# Substitutions in a nanobody against a II/X family replication protein

The target was a phage/plasmid replication protein of the II/X family from Gammaproteobacteria, possibly a single domain of it. Its site combined helical surfaces with a loop near the C terminus.

Target sequence: ELELYNDSKIKQLLRDAYSTMTPKGNISYAKADRLFRFYMTLCDRGYQELKAHSSKATLHRNMRDLMAIGFSKADLQNLSEGERMPLAQVLNFSVA

Starting nanobody: EVQLVESGGGLVQAGGSLRLSCVASGIAISKLSLAWYRQPPGNERDWVATIIKENLIYADSVKGRFTVSRDNAKNTLYLQMNSLEPEDTATYYCWDLGRDIWGQGTLVTVSS

Computed backbone of the complex, before any changes:
């Protein structure tokens, strides 16, 4: 459905942004996949619930990393339980 | 092993332009996801722009004024800043998203 399609697009965007090369030359998606789980938890539980149960340092880093791919800080902080970010707001790419 | 070095900062009058450079070493810049951040004096770092593969994303506060580009032959990421305002005064940093590596920063001061 549309929400599952959008989640797949967000997961792929995170993998594009946060992939690294392992010492053996393989591609690692470990950081990207951890950030995607954080994003899904944020959407499922809302920002205030997650803030109450996360360390300040971990929350700050994960929010920073989501904002770097186009998430608005205000929109992330205003998410209620069960909400999803519209894909168009996440994919704010400049063309000119 | 990957290093990022910013340069090109300086003093510029409001309305002016400046181009910042971020030179990568240790890996081809075409394989990096990179962002520009800035830290105004006495404030926290603010996101400016990100490049992921061929996709460019800008903060609303800089859209239409700032442009990111790459020169793969020079292994360099650029930030072209036009129509500068005093609020753009900050130390500008280049950041490797995947490796969490930052450059040392380059200071931009915009006078009115």
């Amino acid at each position: 459905e549309l929400e599952l399609y959008n989640d797949s697009k967000i997961k792929q965007l995170l993998r594009d942004a946060y992939s690294t090369m392992t010492p053996k030359g393989n591609i690692s998606y470990a950081k990207a996949d951890r950030l995607f789980r954080f994003y899904m938890t944020l959407c499922d539980r809302g920002y205030q619930e997650l803030k109450a149960h996360s360390s300040k340092a971990t929350l700050h880093r994960n929010m920073r990393d989501l904002m770097a791919i186009g998430f608005s800080k205000a929109d992330l902080q205003n998410l209620s339980e069960g909400e999803r970010m519209p894909l168009a707001q996440v994919l704010n790419f400049s063309v000119a | 092993e990957v290093q990022l070095v910013e340069s090109g900062g300086g003093l510029v009058q409001a309305g002016g332009s400046l181009r910042l450079s971020c030179v990568a070493s240790g890996i081809a810049i075409s394989k990096l996801s990179l962002a520009w951040y800035r830290q105004p004096p006495g404030n926290e770092r603010d996101w400016v722009a990100t490049i992921i593969k061929e996709n460019l994303i800008y903060a609303d506060s800089v859209k239409g004024r700032f442009t990111v580009s790459r020169d793969n032959a020079k292994n360099t990421l650029y930030l072209q800043m036009n129509s500068l305002e005093p609020e753009d005064t900050a130390t500008y940093y280049c950041w490797d998203l995947g490796r969490d590596i930052w450059g040392q920063g380059t200071l931009v001061t915009v006078s009115s």

Nothing was made or assayed, and all structures and outcomes were computed. Numbering is sequential along each chain, and substitutions always refer to the nanobody.

## Round 1: Leu56→Phe, Tyr58→His, Arg99→Tyr

In CDR2, Leu56 made a backbone hydrogen bond with target Ser94, against which Tyr58 rested. Arg99 in CDR3 grazed target Thr20 and Met21. Computed binding went down, and the starting design remained the parent. Without a reliable pose, the cause was unclear.

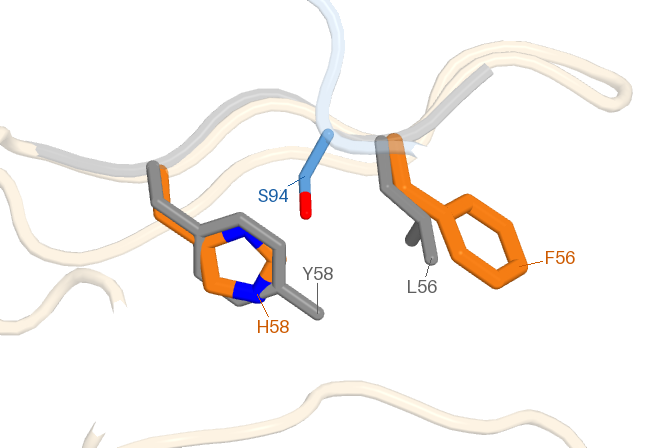
Leu56→Phe and Tyr58→His near target Ser94, overlaid on the parent's pose, with old side chains gray, new ones orange and target residues blue. Only one of the repeated predictions is pictured each time, with dashes for its possible hydrogen bonds; the text goes by what most predictions agree on, which may be fewer bonds.

## Round 2: Leu56→Met, Arg99→Leu

The same Ser94 partner and marginal CDR3 contact were changed together. The variant scored below the parent. Its placement was uncertain, and neither substitution could be singled out.

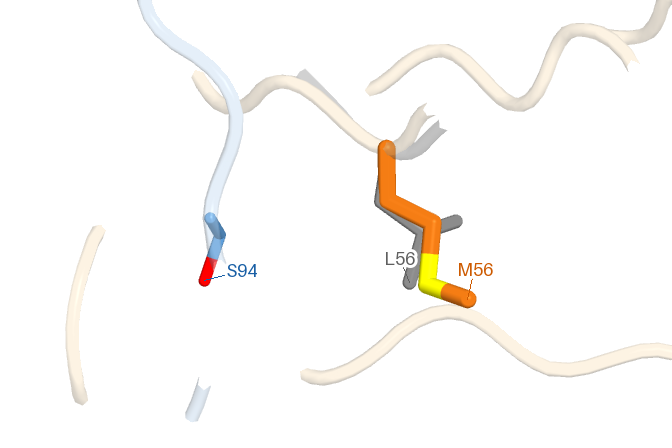
Leu56→Met near target Ser94, overlaid on the parent's pose.

## Round 3: Ser33→Phe, Leu56→Trp, Arg99→Pro

Alongside positions 56 and 99, this round changed CDR1 Ser33, which hydrogen-bonded to the backbone of target Asp16 and Ala17. Predicted affinity fell. No dependable pose emerged, although phenylalanine's bulk and lack of a hydroxyl may have contributed.

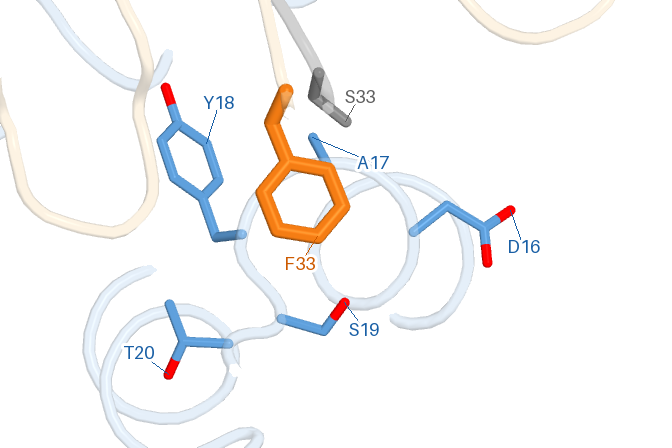
Ser33→Phe beside target Asp16 through Thr20, overlaid on the parent's pose.

## Round 4: Ile52→Val

Ile52 in CDR2 lay against target Asp16, Ala17 and Ile69. The substitution was computed to be favorable and gave a new parent. Valine kept Asp16 and Ala17 and exchanged Ile69 for Phe93, while nanobody Ser33 lost its bond to Asp16. The smaller side chain may have let CDR2 settle more comfortably.

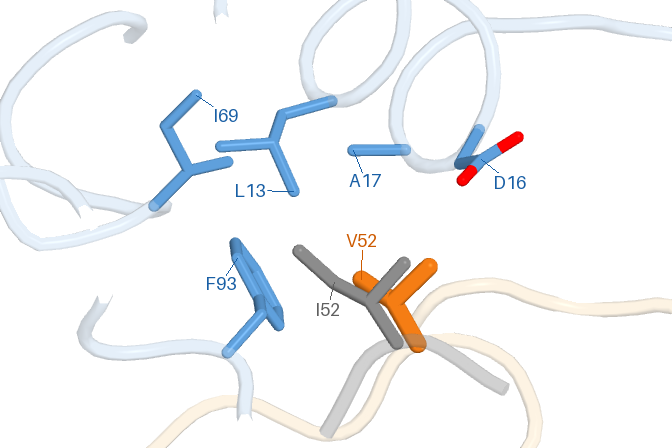
Ile52→Val among target Leu13, Asp16, Ala17, Ile69 and Phe93.

## Round 5: Asn55→Met, Leu56→Phe, Gly98→Ala

Asn55 rested on target Phe93, Leu56 now only brushed Asn92, and CDR3 Gly98 skimmed Ala17, Tyr18, Thr20 and Lys31. Computed binding went up, and all three substitutions were retained.

Met55 reached target Leu13 as well as Phe93, Ala98 met Tyr18, and Phe56 grazed Phe93. Nanobody Leu97 gained target Ala68, while Val52 lost Phe93 and Ile57 lost Asn92. Added nonpolar contact plausibly helped, but the credit could not be divided.

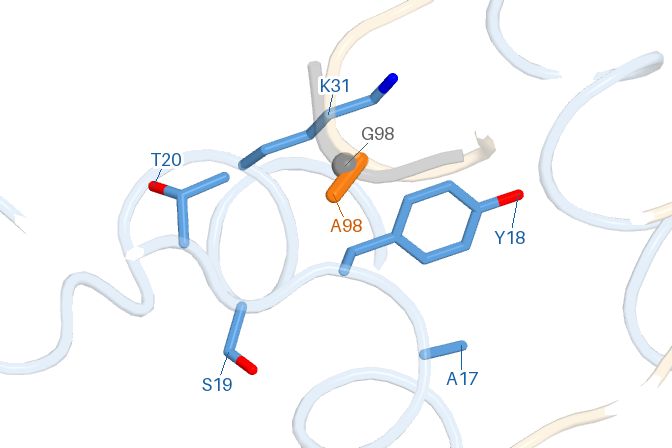
Gly98→Ala near target Ala17 through Thr20 and Lys31.

## Round 6: Ile57→Tyr

Ile57 in CDR2 contacted target Ile69 and Phe93. The variant was inferior by the score. Tyrosine kept only Phe93, which nanobody Met55 no longer touched. Its polar hydroxyl may have been hard to accommodate in this hydrophobic patch.

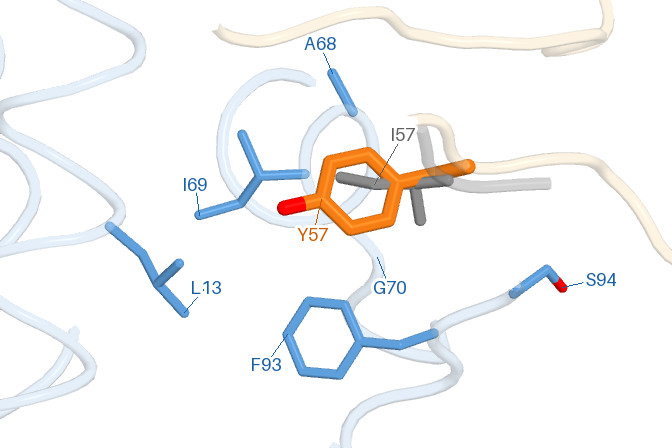
Ile57→Tyr near target Leu13, Ile69 and Phe93.

## Round 7: Ile57→Phe, Trp95→Asn

Ile57, on the same patch, was replaced together with CDR3 Trp95, which lay against target Arg64 and Ala68. Predicted affinity rose, making this the parent.

Phe57 contacted target Leu13, Ile69, Gly70, Asn92 and Phe93, whereas Asn95 had no stable partner. Nanobody Phe56 gained packing on target Ser94, and Leu97 lost Ala68. A ring without a hydroxyl seemed to suit the patch, though its effect was not separated from removal of the tryptophan.

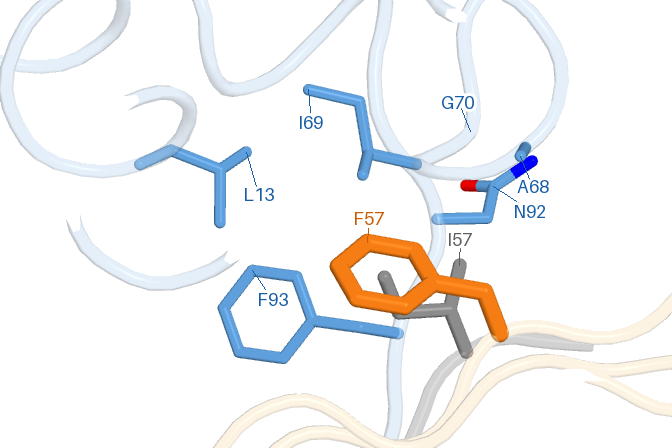
Ile57→Phe among target Leu13, Ile69, Gly70, Asn92 and Phe93.

## Round 8: Met55→Arg, Phe56→Leu, Asn95→Trp

Met55 touched target Leu13 and Phe93. Phe56 paired with the Ser94 backbone and covered Ser94, Val95 and Ala96, while nanobody Asn95 lacked a steady contact. The combination scored far below the parent.

Arg55 kept both partners and added a salt bridge to target Asp16, Leu56 lost only Val95, and Trp95 reached Arg64. These contacts did not explain the drop, although placing a charge against hydrophobic residues may have been costly.

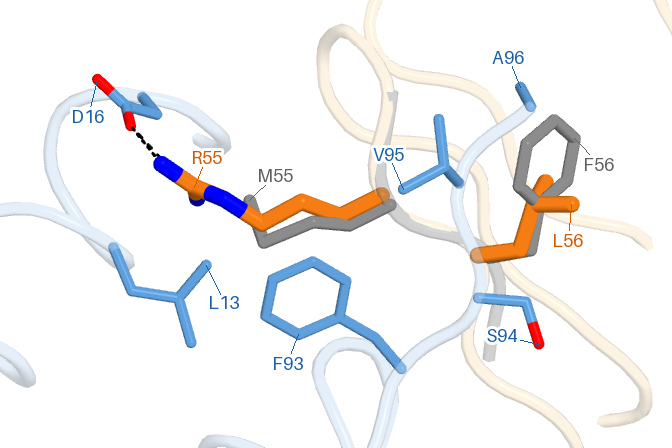
Phe56→Leu and Met55→Arg near target Leu13, Asp16 and Phe93 through Ala96.

## Round 9: Thr50→Ile, Val52→Lys

Thr50 in CDR2 touched target Ala68 and hydrogen-bonded to its backbone, and Val52 sat against Asp16 and Ala17. Computed binding went down sharply. The variant could not be placed reliably. Isoleucine removed a hydroxyl, and lysine put a long, charged chain where a small one had served, so either could have been responsible.

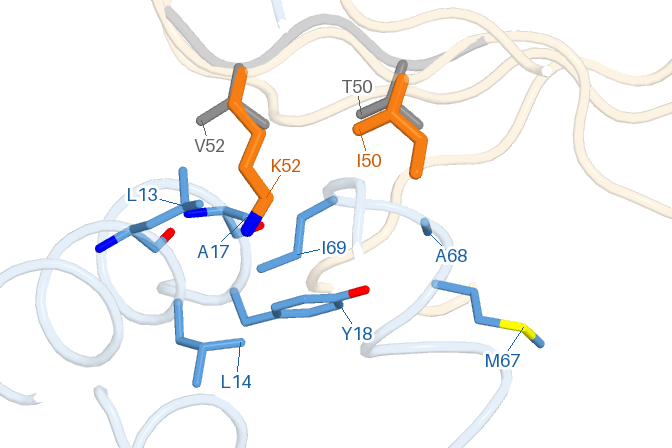
Val52→Lys and Thr50→Ile near target Leu13, Ala17, Ala68 and Ile69, overlaid on the parent's pose.

## Round 10: Ser33→Val, Met55→Arg, Phe56→Ser

Ser33 again bonded to the target Asp16 backbone, Met55 touched Leu13 and Phe93, and Phe56 lay along Ser94 through Ala96. The set was computed to be strongly unfavorable. No credible pose was obtained, possibly because a hydroxyl and two hydrophobic side chains were lost at once.

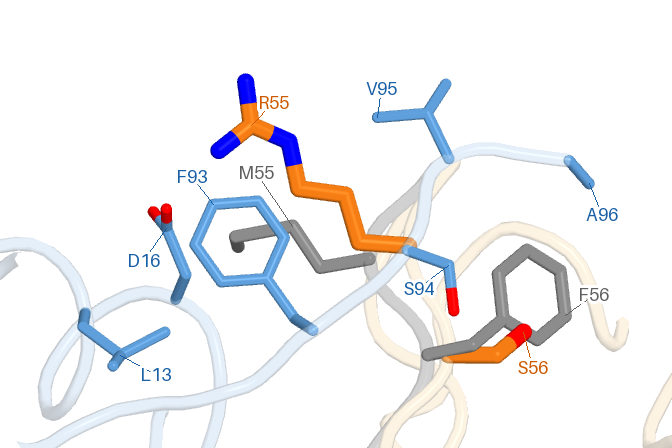
Met55→Arg and Phe56→Ser near target Leu13, Asp16 and Phe93 through Ala96, overlaid on the parent's pose.

## Round 11: Thr50→Leu, Phe57→Leu, Tyr58→Phe

Thr50 bonded to target Ala68, Phe57 filled the patch around Ile69 and Phe93, and Tyr58 no longer had a persistent partner. Predicted affinity fell steeply. The pose was uncertain, with loss of the threonine hydroxyl or the ring at position 57 both plausible causes.

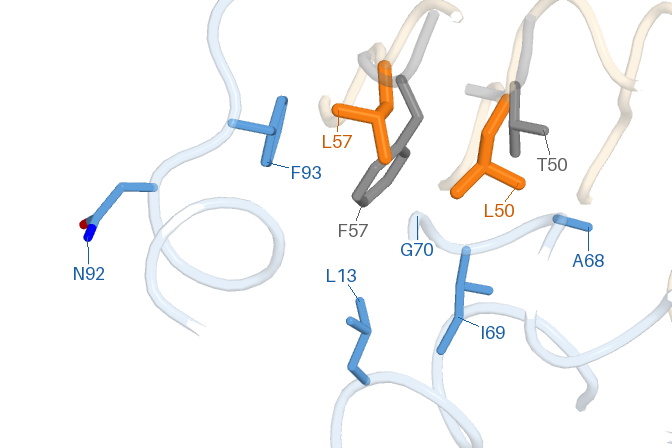
Phe57→Leu and Thr50→Leu near target Leu13, Ala68, Ile69 and Phe93.

## Round 12: Phe56→Leu, Ala98→Pro, Asp100→Asn

Phe56 lay along target Ser94 through Ala96. In CDR3, Ala98 touched target Tyr18 and Asp100 formed a salt bridge with Arg64. The variant was superior by the score and became the parent.

Leu56 kept the backbone bond while losing target Val95. Pro98 contacted Tyr18, Ser19 and Thr20, and Asn100 hydrogen-bonded to Arg64. Proline may have stiffened CDR3 while broadening its contact, but no substitution was isolated.

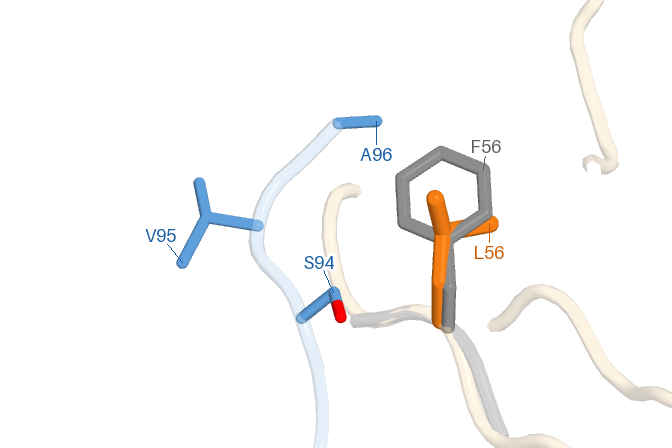
Phe56→Leu beside target Ser94, Val95 and Ala96.

## Round 13: Met55→Asn, Leu56→Ile, Phe57→Ile

Met55 and Phe57 shared target Leu13 and Phe93, Phe57 also touched Ile69, and Leu56 paired with Ser94. Computed binding went down. Asn55 and Ile56 only skimmed the target loop, and Ile57 kept just Ile69 and Phe93. Losing both the Leu13 contacts and the backbone bond probably loosened CDR2.

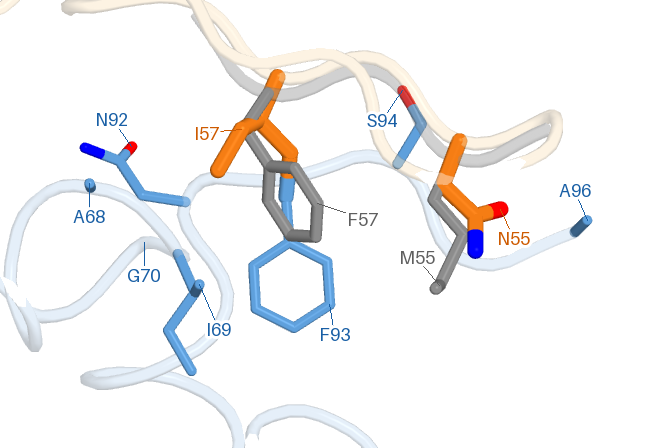
Phe57→Ile and Met55→Asn near target Ile69, Phe93, Ser94 and Ala96.

## Round 14: Glu54→Val, Leu97→His

Glu54 in CDR2 made a backbone bond with target Ala96. Leu97 in CDR3 rested on Tyr18, and its backbone bonded to Lys31. The pair was markedly inferior by the score. No trustworthy pose resulted. Both bonds used nanobody backbone atoms, so altered loop shape or poorer packing on Tyr18 may have been involved.

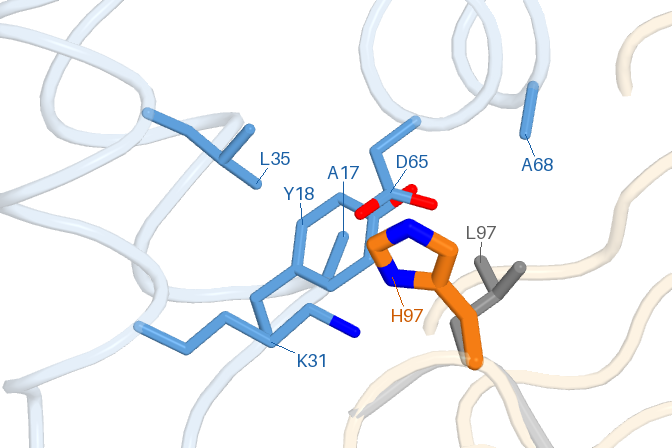
Leu97→His near target Ala17, Tyr18 and Lys31, overlaid on the parent's pose.

## Round 15: Lys53→Asp

Lys53 in CDR2 lay against target Asp16 and formed a salt bridge with it. Predicted affinity fell sharply. The variant had no reliable pose, most likely because charge reversal turned attraction into repulsion.

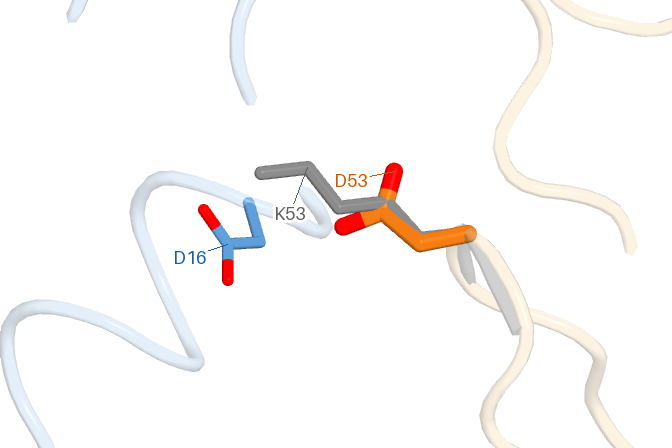
Lys53→Asp beside target Asp16, overlaid on the parent's pose.

## Round 16: Thr50→Met

Thr50 hydrogen-bonded to the target Ala68 backbone. This single substitution scored far below the parent. As in the variants carrying isoleucine or leucine here, the pose was uncertain, suggesting a need for the hydroxyl, a small side chain, or both.

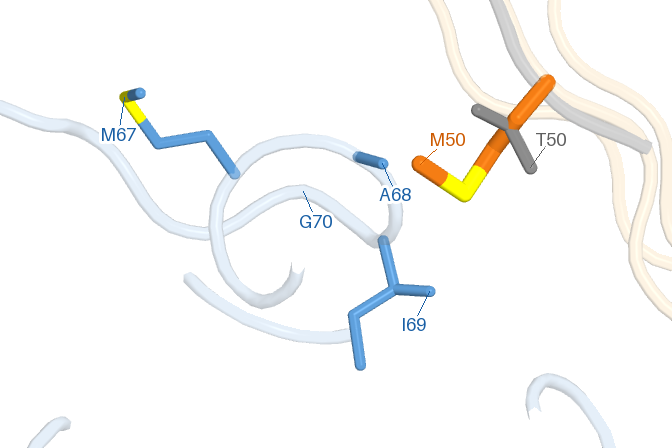
Thr50→Met near target Met67 through Gly70, overlaid on the parent's pose.

## Final design

The round 12 design was the best overall, with a confidently modelled interface and predicted binding far above the start. It carried Ile52→Val, Asn55→Met, Ile57→Phe, Trp95→Asn, Gly98→Pro and Asp100→Asn.

Final nanobody: EVQLVESGGGLVQAGGSLRLSCVASGIAISKLSLAWYRQPPGNERDWVATIVKEMLFYADSVKGRFTVSRDNAKNTLYLQMNSLEPEDTATYYCNDLPRNIWGQGTLVTVSS

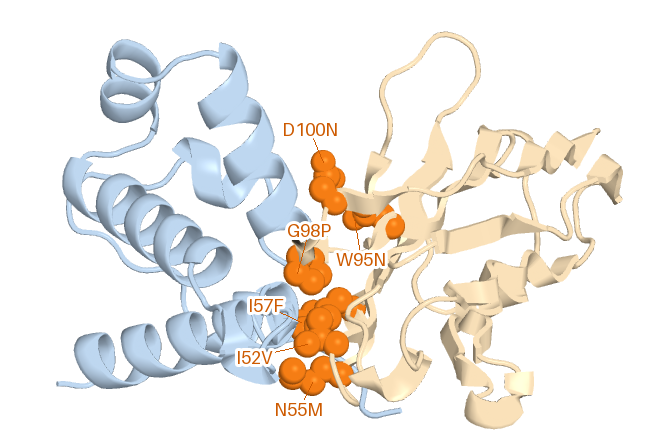
The final complex, with the target pale blue, the nanobody pale orange and side chains differing from the start as orange spheres.

## What the target wants from a binder

The predictions favored an interface led by CDR2, with a small polar Thr50 at the target Ala68 backbone, a compact Val52, and a positive Lys53 opposite target Asp16. Nonpolar Met55 and Phe57 covered the target's Leu13, Ile69 and Phe93 patch, while positions 54 and 56 paired through their backbones with target Ala96 and Ser94. Both leucine and phenylalanine were accommodated at 56.

With support only from contacts and combined substitutions, the models also favored Ser33 at the target Asp16 and Ala17 backbone, Leu97 and Pro98 on target Tyr18, and a polar partner for target Arg64 at position 100.

They argued most directly against methionine at 50, aspartate at 53 and tyrosine at 57. Other hydrophobic replacements at 33 or 50, and positive charges at 52 or 55, appeared only in unfavorable combinations.